Substitutions in an antibody Fv modelled against a Sutterellaceae acetyltransferase

Target, an acetyltransferase from Sutterellaceae (residues unprefixed): MIICELKNNQRTDALVSELVDIWEDSVRATHSFLTHADIETIKLYVPHAIKAVPHLFVARENTGSIHGFLGISGQKIEMLFIATQYRGHGLGKKLIQETMSLYPITDVVVNEQNQQAIGFYEHMGFEVYDRSAIDEHGGTFPILFMRKP

Starting Fv (heavy chain H: and light chain L:, each numbered sequentially): VH: QVQLVQSGAEVKKPGSSVKVSCKASGGSIVMLAIGWVRQAPGQGLEWVGSVIPVVDETNYARKFQGRVTITADKSSNIAYMELTSLRFEDTAVYYCARMAWAPSDKDPDTYLYFLDVWGQGTTVTVSS VL: QSALTQPPSASGSPGQSVTISCTGTYNDVGYGNGVSWYQQHAGKVPKLMIFEVNKRLSGVPDRFSGSKSGNTASLTVSGLQAEDEADYYCSSYDVSKKYIVFGGGTKLTVL

Every structure and binding effect described here was predicted by computation, and none was measured.

1. The bottom line on H:P108A was essentially unchanged predicted binding. This CDR-H3 proline had only grazed T35 and A37, and alanine kept a faint touch on A37. Elsewhere, H:V30 gained contact with H48 and H:R98 with G138. The proline ring seemed to matter little at this edge of the interface, and the starting sequence remained the best design so far.

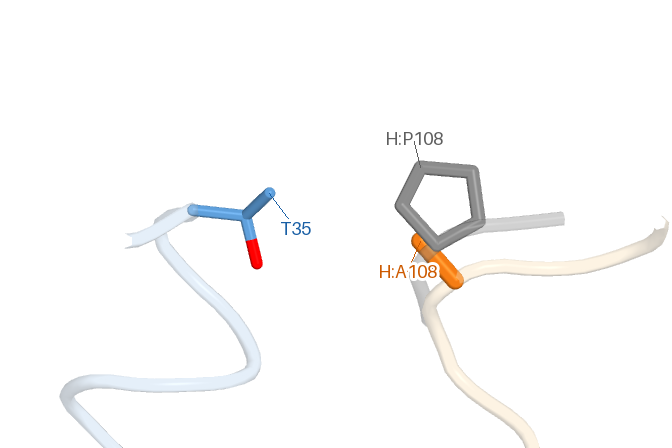
H:P108A near target T35, with the old side chain in gray, the new one in orange and the target in blue. Throughout, dashed lines are the polar contacts of just the one model drawn; the description keeps to bonds found in a majority of the models.

2. The predicted binding outcome for H:F114P, compared with the starting design, was a loss. The CDR-H3 phenylalanine had rested against I134 and T140 in a target loop, whereas proline made no lasting contact. H:W101 also lost F141, H:Y111 its hydrogen bond to the A37 backbone, and L:E52 its contact with T140. Proline is short and restricts the backbone, so it probably both removed a nonpolar surface and disturbed its neighbours. The mutant was dropped.

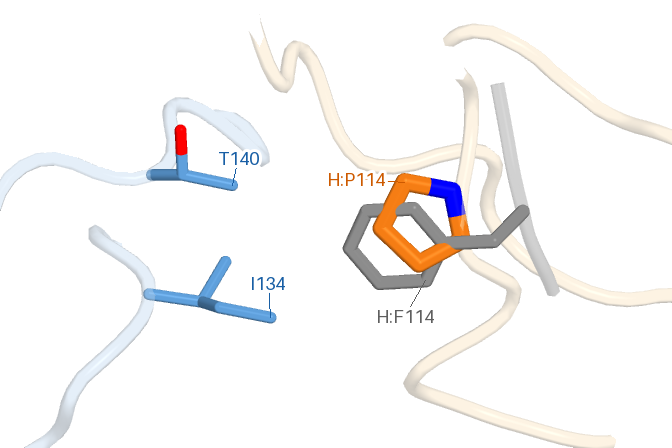
H:F114P with target I134 and T140.

3. After H:L32I, the binder was predicted to bind more tightly. Leucine at this CDR-H1 position had no persistent contact with the target, but isoleucine settled against H137. H:R98 gained contact with G138, while H:W101 lost a hydrogen bond to the H137 backbone. The two side chains are isomers, so the gain probably came from shape, with isoleucine's earlier branch better placed to meet the histidine. This mutant became the best design so far.

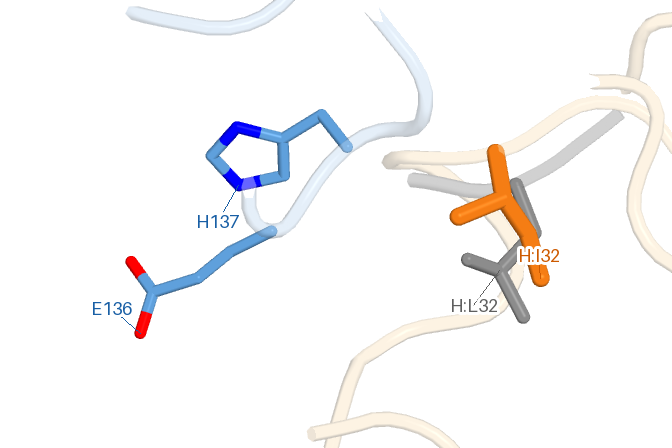
H:L32I with target E136 and H137.

4. With H:Y111L, the computed affinity for the target rose. The CDR-H3 tyrosine had hydrogen-bonded to both the side chain and the backbone of D38, on a target helix. Leucine gave up those bonds and lay against T41 instead. Exposed hydrogen bonds compete with water and can be worth little, so a compact nonpolar contact with the threonine may have been the better trade. The substitution was carried forward.

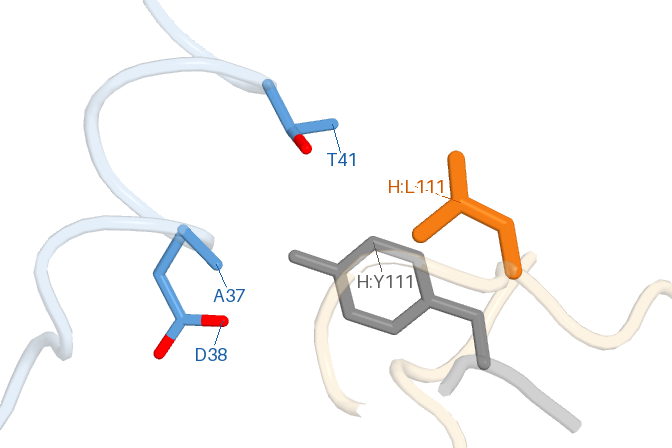
H:Y111L with target A37, D38 and T41.

5. All told, the H:M31I mutant was predicted to bind the target far more weakly. In CDR-H1, methionine had reached Y45, H48 and A49 on the helix as well as H137 in the loop. Isoleucine kept Y45 and H137 but lost H48 and A49, and a restored hydrogen bond from H:W101 to the H137 backbone did not compensate. Spanning this site apparently called for a long, flexible side chain, and methionine stayed.

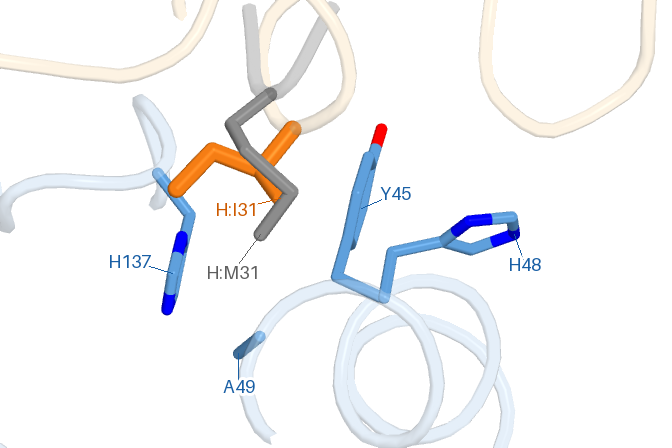
H:M31I with target Y45, H48, A49 and H137.

6. When introduced into the best design so far, H:R98H severely impaired predicted binding. The CDR-H3 arginine had donated a hydrogen bond to the E136 backbone and lain against G138. Histidine only brushed G138, and H:I32 lost its contact with H137. Being shorter and mostly uncharged, histidine was probably unable to stand in for arginine at the loop backbone. The mutant was discarded.

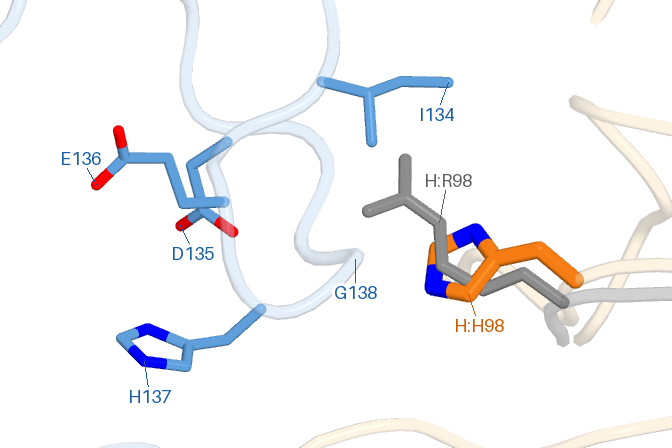
H:R98H with the target segment from I134 to G138.

7. The bottom line on H:P103R was improved predicted binding. Proline at this CDR-H3 position had merely skirted D38, T140 and F141. Arginine formed a salt bridge with D38, hydrogen-bonded to T41 and the A37 backbone, and rested against A37. Elsewhere, H:Q1 picked up F145. A long, positive hydrogen-bond donor appeared well matched to this acidic, polar end of the helix, including the aspartate that H:Y111 had once engaged. The substitution joined H:L32I and H:Y111L in the best design so far.

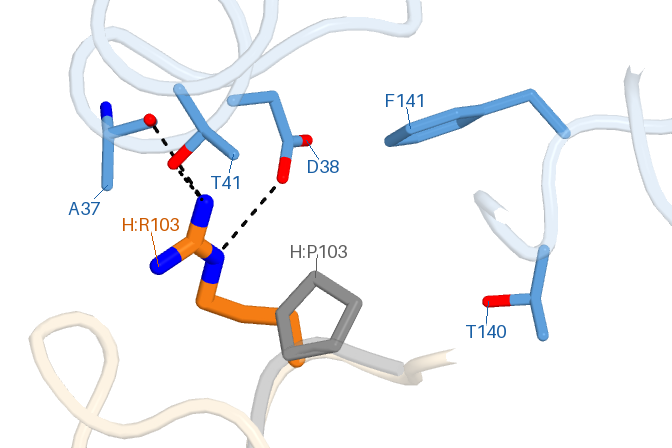
H:P103R with target A37, D38, T41, T140 and F141.

8. For H:K106D, the computed binding outcome against the best design so far was a loss. Neither lysine nor aspartate at this CDR-H3 position held a contact with the target, so the contacts did not explain the result. Reversing the charge might have altered the loop's conformation or its long-range attraction to acidic target residues, but that was conjecture. Lysine was retained.

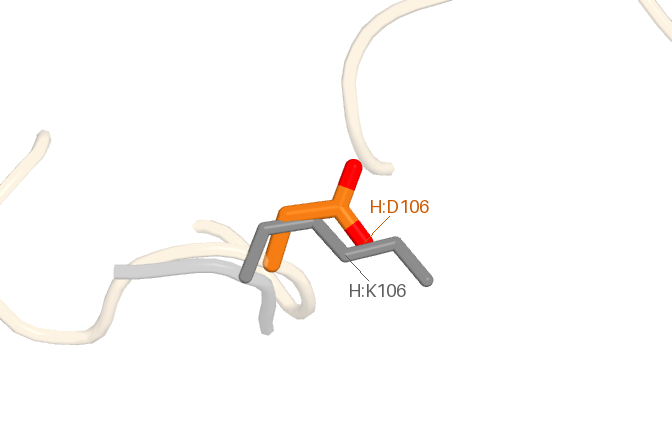
H:K106D, with no target residue close enough to be drawn.

9. After H:M31I, tried again now that H:P103R was present, the binder was expected to bind more loosely. Isoleucine once more kept Y45 and H137 while giving up methionine's contacts with H48 and A49. H:V30 gained H48, but H:I32 lost H137. The penalty was less severe than in mutant 5, yet the same missing contacts in both backgrounds supported the inference that methionine's reach mattered. The substitution was again rejected.

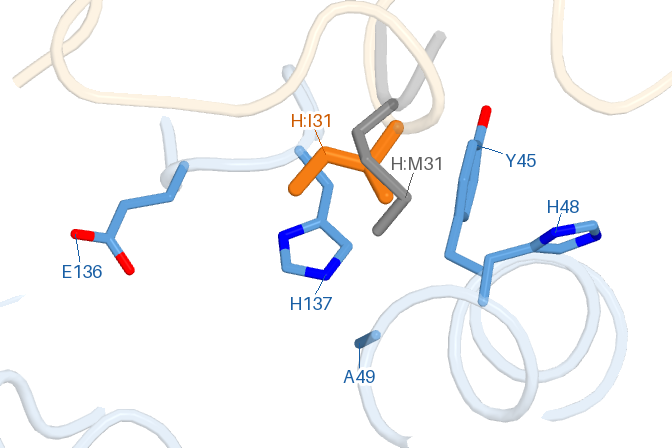
H:M31I with target Y45, H48, A49, E136 and H137.

10. With H:S28L, the predicted affinity rose. Serine in CDR-H1 had made no stable contact, and leucine came only lightly against A52. Other contacts appeared as well: H:V30 met H48, and both L:F51 and L:L57 met I134. Since leucine's own contact was so slight, the benefit may have come from a small shift in how the whole Fv sat on the target. This mutant became the best design so far.

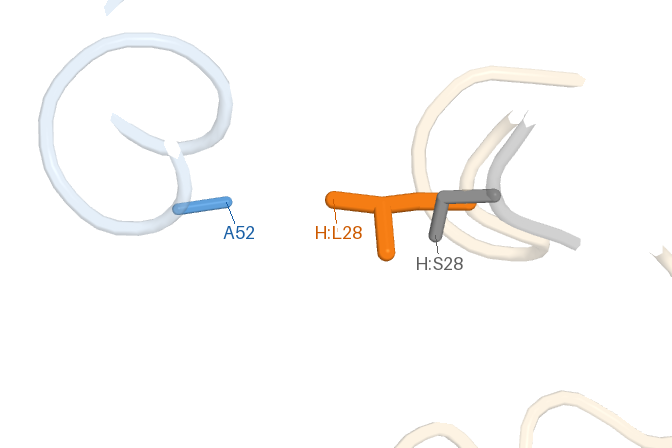
H:S28L with target A52.

11. All told, the L:F51M mutant bound the target about as well as before in the model. The framework phenylalanine had covered A133, I134 and T140, and methionine kept I134 and T140. L:E52 lost T140, and L:S58 lost its hydrogen bonds to the backbone of R131 and A133. A flexible nonpolar side chain seemed an adequate replacement for the ring, but with no advantage it was not adopted.

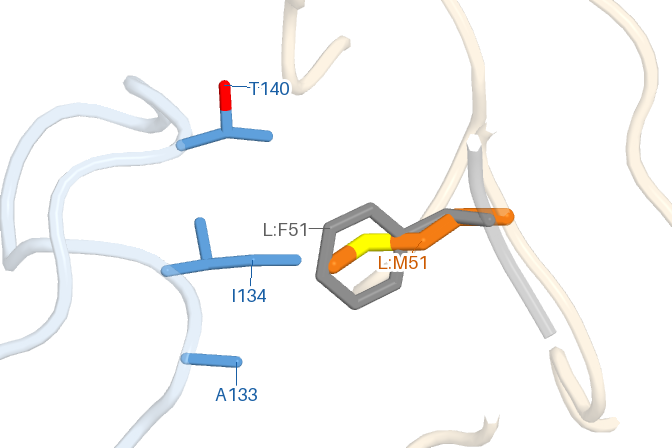
L:F51M with target A133, I134 and T140.

12. When introduced into this binder, H:A100Q greatly impaired computed binding. The CDR-H3 alanine had fitted against I134 and G138. Glutamine kept I134 and hydrogen-bonded to the D135 backbone, but lost G138. Meanwhile, H:R98 lost its own bond to that backbone and its contact with G138, and H:I32 lost H137. New contacts from H:L28 to A52 and a hydrogen bond from L:E52 to T140 did not offset this. The larger side chain probably crowded a snug site and displaced the arginine, so alanine was kept.

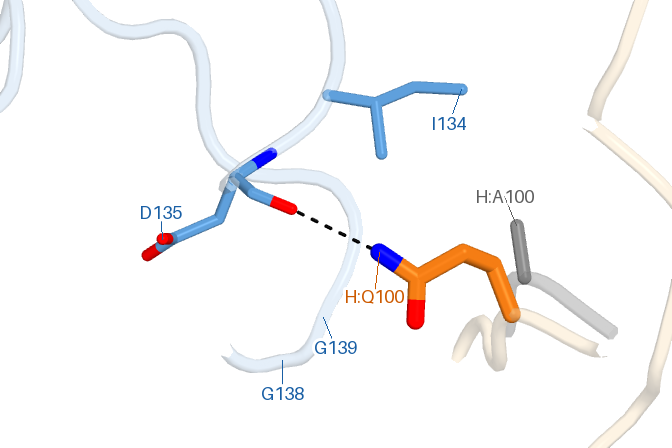
H:A100Q with target I134, D135, G138 and G139.

13. The bottom line on L:S58Y was little change in predicted binding. The CDR-L2 serine had hydrogen-bonded to the backbone of R131 and A133. Tyrosine instead hydrogen-bonded to E112 and R131 and lay along R131 and S132, while L:F51 lost I134. One set of contacts appeared to have been exchanged for another of similar worth, and serine remained.

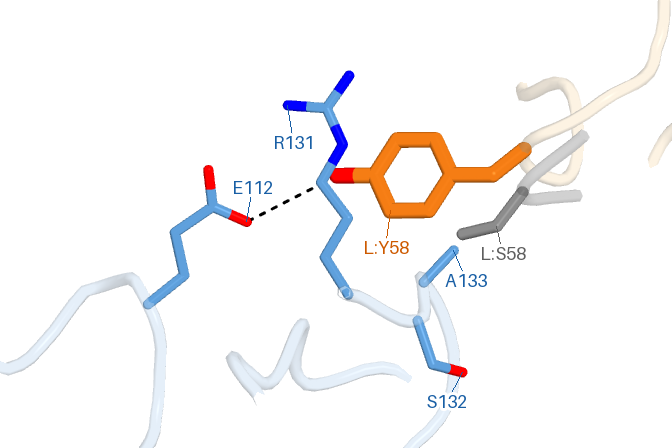
L:S58Y with target E112, R131, S132 and A133.

14. The predicted binding outcome for H:W101Y, relative to the best design so far, was a wash. Like the CDR-H3 tryptophan, tyrosine lay against T41, G138 and G139 and used its backbone to hydrogen-bond with G138 and T140. In the light chain, L:L57 lost I134 and L:S58 lost its bonds to R131 and A133. Either aromatic ring seemed able to cover the flat glycine surface, and the backbone bonds did not require tryptophan. The substitution was not carried forward.

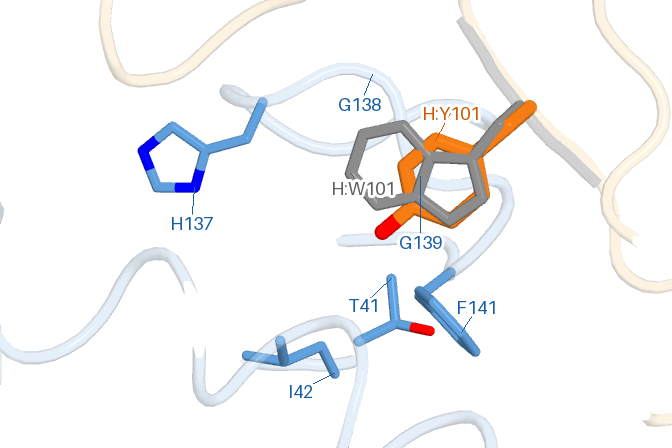
H:W101Y with target T41, I42, H137, G138, G139 and F141.

The best design overall was mutant 10, which carried H:S28L, H:L32I, H:P103R and H:Y111L. It was predicted to bind far better than the starting Fv, and its interface was modelled with confidence.

Final sequence: VH: QVQLVQSGAEVKKPGSSVKVSCKASGGLIVMIAIGWVRQAPGQGLEWVGSVIPVVDETNYARKFQGRVTITADKSSNIAYMELTSLRFEDTAVYYCARMAWARSDKDPDTLLYFLDVWGQGTTVTVSS VL: QSALTQPPSASGSPGQSVTISCTGTYNDVGYGNGVSWYQQHAGKVPKLMIFEVNKRLSGVPDRFSGSKSGNTASLTVSGLQAEDEADYYCSSYDVSKKYIVFGGGTKLTVL

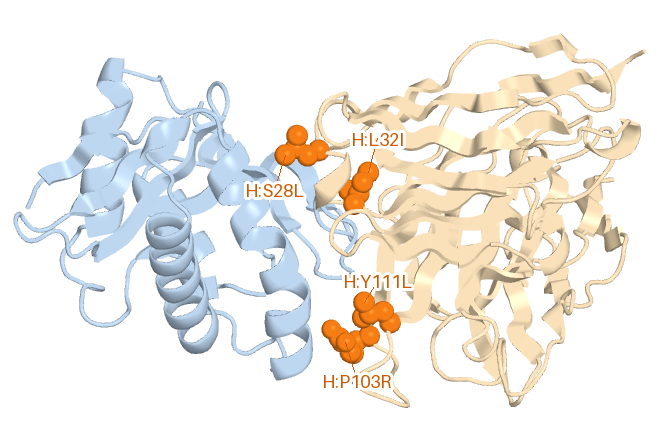
The final complex, with the target in pale blue, the binder in pale orange and the side chains that differ from the start as orange spheres.

The predictions favored a binder that gripped both the target loop from A133 to F141 and the helical surface from A37 to A52. At the loop, they favored a long hydrogen-bond donor at H:R98 for the D135 and E136 backbone, a small side chain at H:A100, and isoleucine over leucine at H:I32 beside H137. They also favored nonpolar bulk at H:F114 against I134 and T140. Tryptophan or tyrosine served at H:W101, where the backbone paired with G138 and T140.

On the helical surface, the model preferred the long, flexible H:M31 across Y45, H48, A49 and the loop's H137, and the positive H:R103 at A37, D38 and T41. Leucine was favored at H:L111 and H:L28, although neither held a firm contact in the final model. L:F51, L:S58 and H:P108 tolerated the replacements tried. The changes that the predictions argued against were shortening H:M31 or H:R98, enlarging H:A100 to glutamine, replacing H:F114 with proline, and reversing the charge of H:K106.